# Side-chain chemistry at a helical site on a MafI family immunity protein

The site considered here, on a MafI family immunity protein from Mucilaginibacter myungsuensis, mixes aromatic rings with acidic side chains. A binder must cover the rings without depriving the neighbouring carboxylates of water or polar partners. The effects on binding described below come from computational scoring of modelled structures, and neither structures nor outcomes are measured.

Target sequence: MSYVRNTKVVDDQIMRLLIAAEFLGVSGKEVDSFKEYLEYNETEIAFDFVVNRLYNNNIEISPDVYRLICNISGLLALSNSEYDFIRELIRDDNKIPEPVKLGITKLIGSLDQPRPTDMDL

Starting minibinder, 63 residues: MEEAFRILKLILRDFGEEELVDEYREEIREYVRENPEGEEEAAREFLRILHRKLQKRERRERR

The binder's first helix lies against target Tyr37, Tyr40 and Phe49, while its third runs from target Glu42 towards Asn56 and Phe85. Each design is built on and compared with the reference, the best design so far, which is initially the starting sequence. All mutations are in the binder.

## 1. Position 52

Mutating arginine 52 to tyrosine sends computed binding sharply down. The arginine forms a salt bridge with target Glu44, which a neutral ring cannot reproduce. Losing that charge is a plausible cause, although the variant has no reliable pose to inspect.

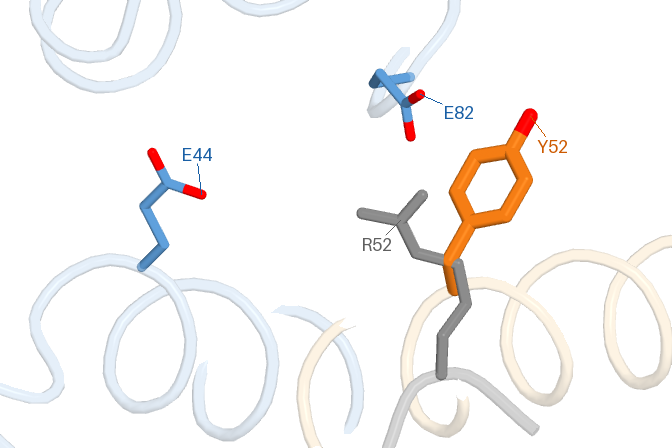
Arginine 52 to tyrosine near target Glu44 and Glu82, with the old side chain gray, the new one orange and target residues blue. Throughout, dashed lines are the polar contacts of just the one model drawn; only those that persist from model to model count as bonds in the text.

## 2. Position 11

Isoleucine 11 to tyrosine is expected to reduce affinity. The isoleucine rests against target Tyr37 and makes a backbone hydrogen bond to it, whereas the tyrosine meets target Phe49 instead. Binder Glu3, Leu10 and Arg13 also lose contacts, suggesting that the larger ring unsettles the first helix.

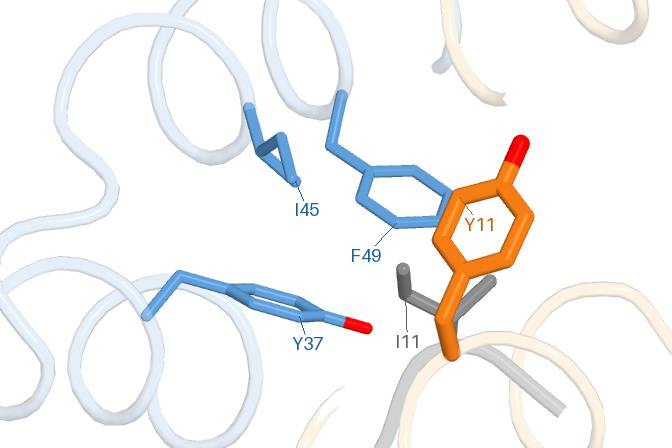
Isoleucine 11 to tyrosine beside target Tyr37, Ile45 and Phe49.

## 3. Positions 7 and 58

With isoleucine 7 to alanine and glutamate 58 to aspartate, the design underperforms badly in silico. In the reference, Ile7 covers target Tyr37, Tyr40 and Glu42, and Glu58 hydrogen-bonds to target Asn56. Both replacements are shorter and may fall short of these partners, but the model cannot place the binder with confidence.

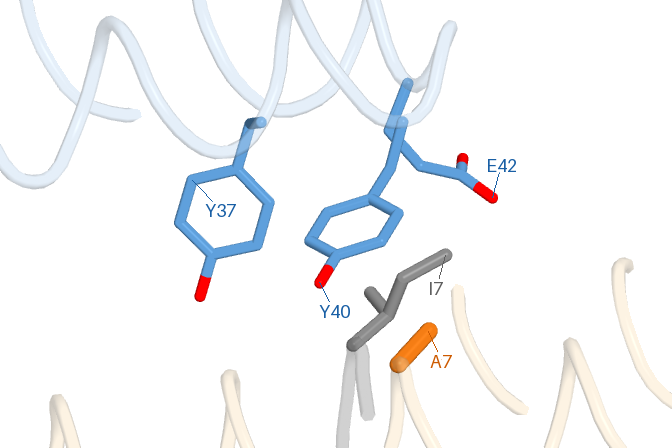
Isoleucine 7 to alanine among target Tyr37, Tyr40 and Glu42.

## 4. Positions 10, 51, 52 and 55

Combining leucine 10 to tryptophan, histidine 51 to arginine, arginine 52 to lysine and glutamine 55 to asparagine is expected to give a much weaker binder. The original Leu10 nestles against target Glu36, Tyr37 and Tyr40, and His51 against target Ile45, Asp48 and Phe49. Bulkier residues might crowd either place, but no dependable pose emerges and no single mutation can be blamed.

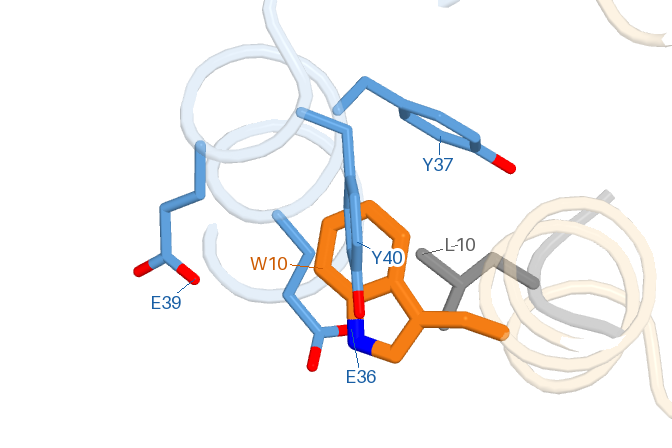
Leucine 10 to tryptophan, overlaid on the reference pose, with target Glu36, Tyr37, Glu39 and Tyr40.

## 5. Position 58

Computed binding falls steeply on mutating glutamate 58 to tryptophan. A flexible hydrogen-bond partner for target Asn56 gives way to a large, rigid indole. There may be too little room for it, though the binder's placement is too uncertain to show a clash.

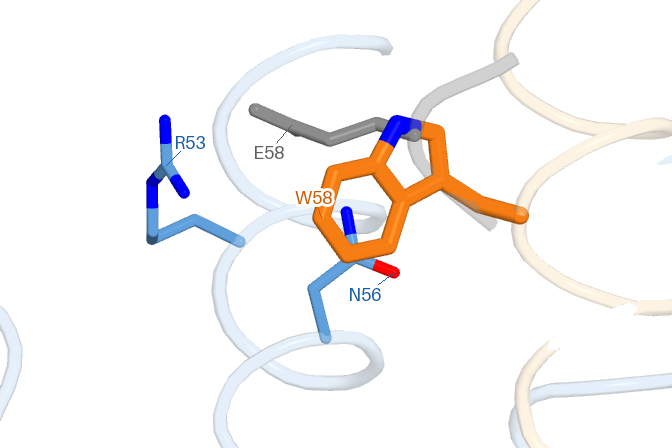
Glutamate 58 to tryptophan near target Arg53 and Asn56.

## 6. Positions 10 and 62

Leucine 10 to valine, together with arginine 62 to lysine, is expected to reduce affinity greatly. Valine has less reach towards the target's tyrosines and favors a helix less than leucine does. Lysine keeps the charge but lacks the guanidinium group of Arg62, a residue that hydrogen-bonds to target Asn58 and the backbone of Asn56. Without a trustworthy pose, the cause stays open.

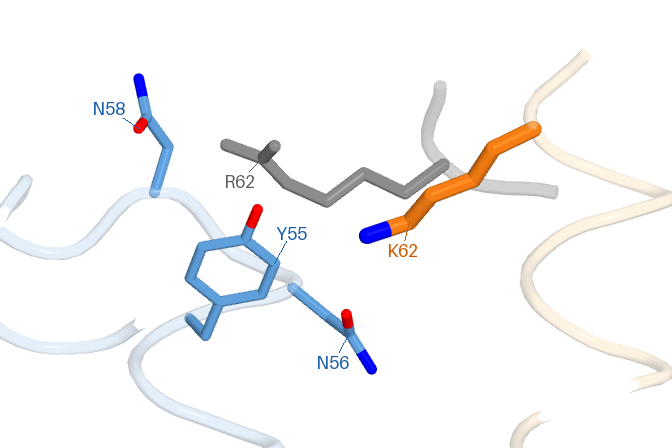
Arginine 62 to lysine, superimposed on the reference pose, with target Tyr55, Asn56 and Asn58.

## 7. Positions 7, 48, 51 and 55

A design carrying isoleucine 7 to tyrosine, arginine 48 to histidine, histidine 51 to arginine and glutamine 55 to leucine underperforms by a wide margin in silico. The mostly neutral histidine is a poor substitute for Arg48 in its salt bridge with target Glu42. The other mutations alter residues lying against target Tyr37 and Phe49. The binding mode is unresolved, so any of them may contribute.

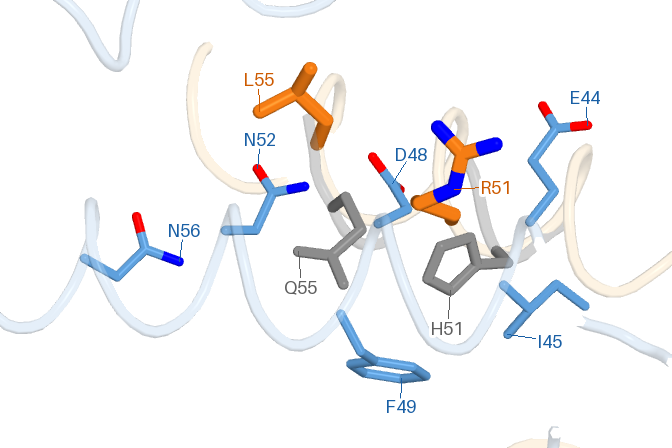
Histidine 51 to arginine and glutamine 55 to leucine, laid onto the reference pose, near target Ile45, Asp48, Phe49 and Asn52.

## 8. Positions 10 and 11

Pairing leucine 10 to valine with isoleucine 11 to leucine drives computed binding far down. Both original residues contact target Tyr37, and both replacements remain hydrophobic. Shape may therefore matter here, although no convincing complex is available to confirm it. The starting sequence remains the reference.

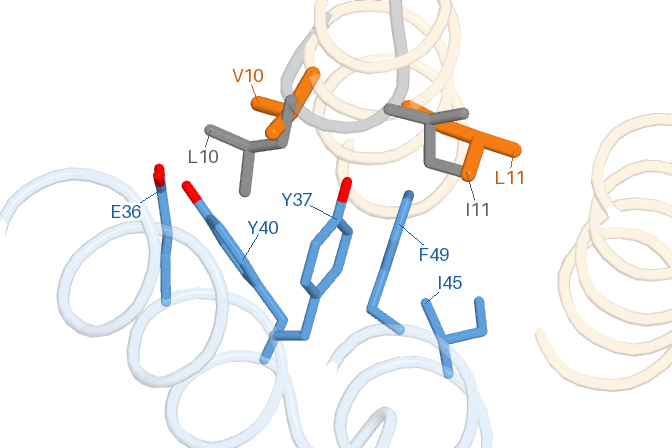
Leucine 10 to valine and isoleucine 11 to leucine around target Tyr37, Tyr40 and Phe49.

## 9. Position 58

Glutamate 58 to alanine is expected to enhance affinity, and this design becomes the reference. Alanine only grazes target Asn56, giving up the glutamate's hydrogen bond. Bonds from binder Asp14 to target Ser33 and from binder Arg62 to the target Asn56 backbone also disappear, so the contacts do not explain the gain. Given the tryptophan result, a small, helix-favoring residue may simply fit best.

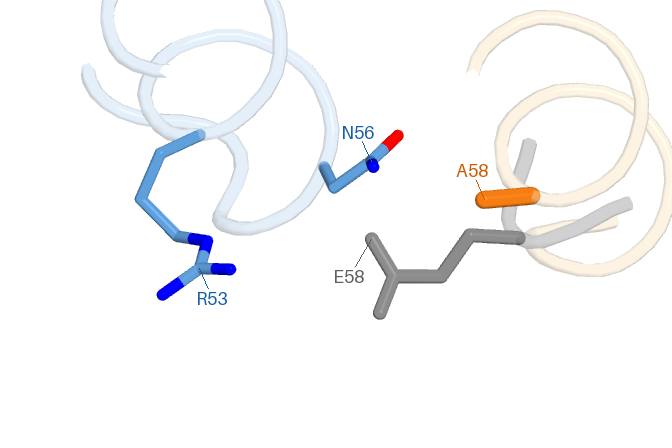
Glutamate 58 to alanine near target Arg53 and Asn56.

## 10. Positions 51 and 55

With histidine 51 to alanine and glutamine 55 to asparagine, computed binding goes up, and both mutations enter the reference. Ala51 retains contact with target Ile45, while the hydrogen bond to target Asp48 passes from His51 to binder Asn55, which still lies against target Phe49 and Asn52. Binder Asp14 regains target Ser33, and Arg52 and Arg59 settle against target Glu82 and Asn52, respectively. The smaller pair may let the helix sit closer, but their contributions cannot be separated.

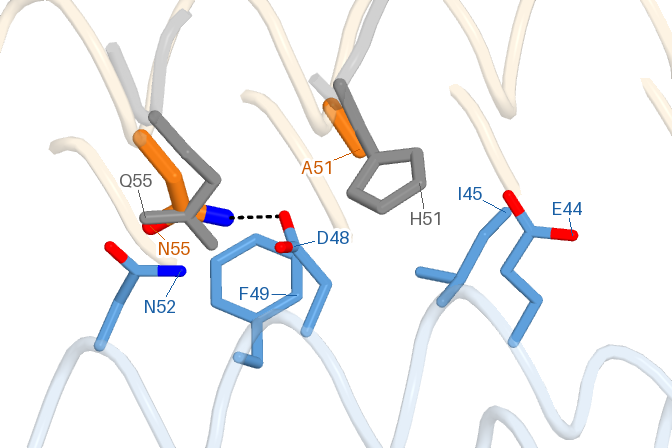
Histidine 51 to alanine and glutamine 55 to asparagine facing target Ile45, Asp48, Phe49 and Asn52.

## 11. Positions 10 and 62

Leucine 10 to lysine with arginine 62 to lysine leaves computed binding essentially unchanged, and the reference stands. Lys10 keeps contact with target Glu36 and Tyr37, adding a salt bridge to Glu36 and hydrogen bonding to Ser33. However, it loses the backbone bond to Tyr37, and both it and binder Arg6 leave target Tyr40. Lys62 exchanges the arginine's current bonds with target Tyr55 and Glu88 for one with target Asn58. Gains and losses appear to cancel.

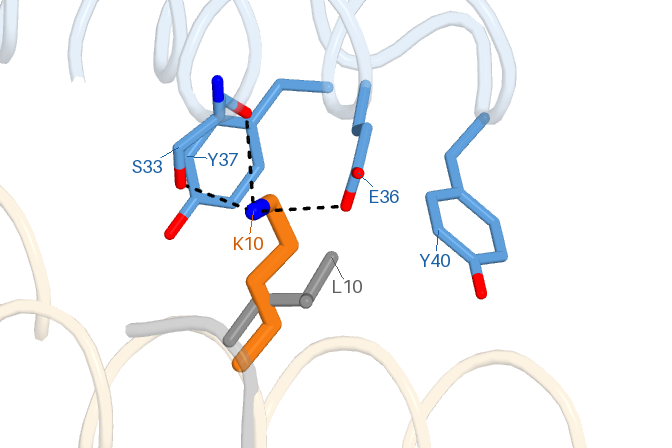
Leucine 10 to lysine with target Ser33, Glu36, Tyr37 and Tyr40.

## 12. Position 47

Mutating leucine 47 to arginine is expected to produce a far weaker binder. The leucine only brushes target Ile45, whereas the arginine forms a salt bridge with target Glu42. Binder Arg48 loses that partner and turns to target Glu44, while Leu10 leaves target Tyr40 and Asp14 leaves target Ser33. The added charge seems to compete for an acid that is already paired, disturbing both helices.

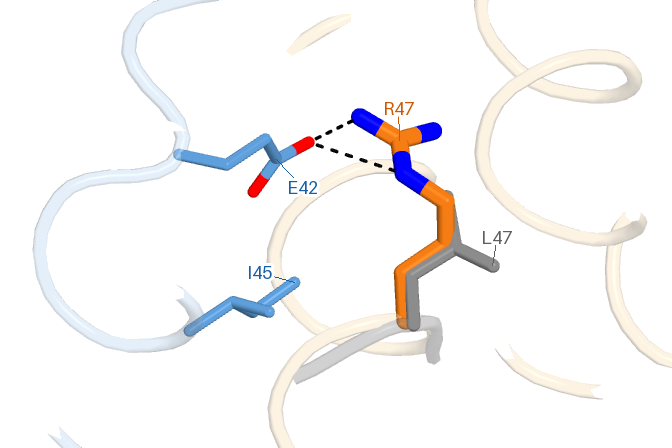
Leucine 47 to arginine beside target Glu42 and Ile45.

## 13. Positions 4, 6, 52 and 63

The design with alanine 4 to proline, arginine 6 to lysine, arginine 52 to lysine and arginine 63 to glutamine outperforms the reference in silico and replaces it. Position 4 makes no lasting target contact before or after, and Lys6 preserves packing on target Tyr40. Lys52 keeps salt bridges to target Glu44 and Glu82 but drops the one to Asp48. Where Arg63 only skims target Asn58, Gln63 hydrogen-bonds to target Tyr55. That bond may help, but no mutation is isolated.

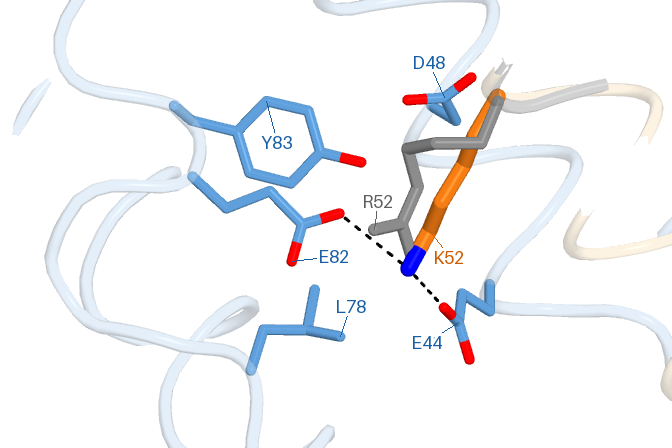
Arginine 52 to lysine near target Glu44, Asp48 and Glu82.

## 14. Position 59

Computed binding goes down with arginine 59 to lysine, so the reference is kept. Both side chains lie against target Tyr55 and Phe85, but only arginine also touches and hydrogen-bonds to target Asn52. Since the charge is conserved, the longer reach and flat guanidinium group are probably what count.

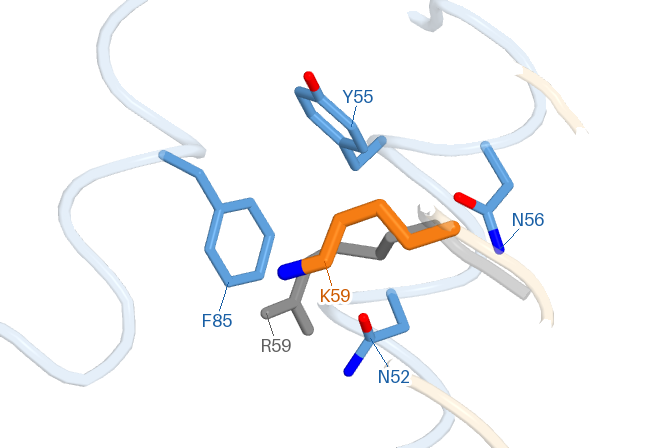
Arginine 59 to lysine among target Asn52, Tyr55 and Phe85.

## 15. Positions 3, 10, 44 and 47

Glutamate 3 to aspartate, leucine 10 to methionine, arginine 44 to glutamate and leucine 47 to isoleucine are together expected to reduce affinity severely. Met10 and Ile47 reproduce their predecessors' contacts, while Asp3 no longer reaches target Tyr40. The charge reversal at binder position 44 removes a hydrogen bond to the Tyr40 backbone and replaces a salt bridge with like charges at target Glu42. Binder Arg48 also loses Glu42, and Ile7 and Gln63 lose target Tyr37 and Tyr55, respectively. Repulsion is the likeliest cause, though it is not tested alone.

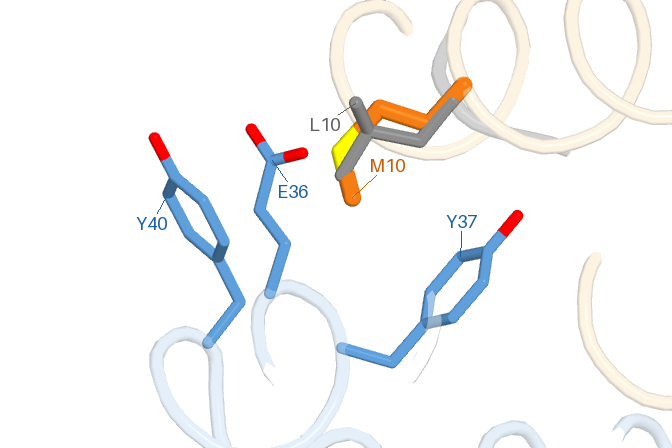
Leucine 10 to methionine against target Glu36, Tyr37 and Tyr40.

## 16. Positions 13, 58, 59 and 63

Arginine 13 to methionine, alanine 58 to arginine, arginine 59 to histidine and glutamine 63 to asparagine yield a design that underperforms in silico and is set aside. Met13 abandons target Ser33 and Glu36, and Asn63 loses target Tyr55. His59 keeps the hydrogen bond to target Asn52 and the contacts with Tyr55 and Phe85. Arg58 reaches target Asn56 but brings positive charge close to target Arg53. Binder Asp14 pairs with Arg53 while losing its bond to target Tyr37. Lost bonds and repulsion may both contribute.

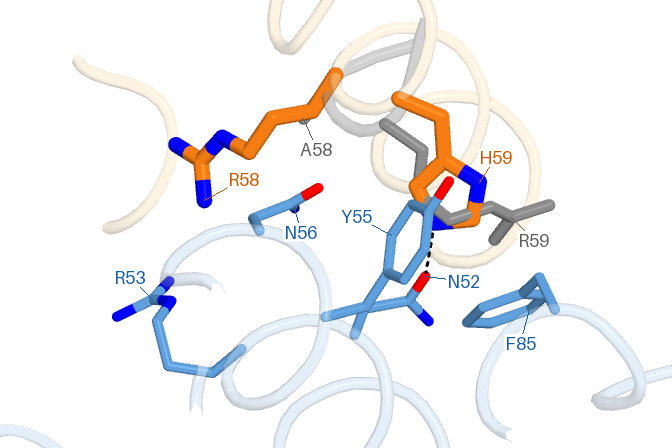
Arginine 59 to histidine and alanine 58 to arginine near target Asn52, Arg53, Tyr55 and Phe85.

## What the predictions favor

Design 13, which retains the mutations of designs 9 and 10, is the best overall. Its interface is confidently modelled, and it is expected to be a much stronger binder than the starting sequence.

Final sequence: MEEPFKILKLILRDFGEEELVDEYREEIREYVRENPEGEEEAAREFLRILAKKLNKRARRERQ

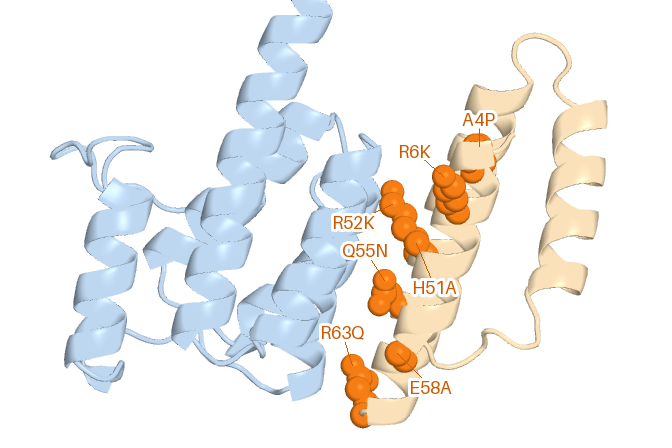
The final complex, with the target pale blue, the binder pale orange and side chains that differ from the start as orange spheres.

On the binder's first helix, the predictions favor aliphatic residues at positions 7, 10 and 11 against the target's aromatic rings, flanked by Arg13 and Asp14 as polar partners for target Ser33, Glu36 and Tyr37. Lysine appears tolerable at position 10, at least alongside Lys62.

On the third helix, they favor positive charges at 44 and 48 for target Glu42, and at 52 for target Glu44 and Glu82. They also favor alanine at 51 paired with asparagine at 55, alanine at 58, and arginine over lysine at 59, where it spans target Asn52, Tyr55 and Phe85. They argue against large rings at binder positions 11, 52 and 58, a competing arginine at 47 and, less certainly, an acid at 44.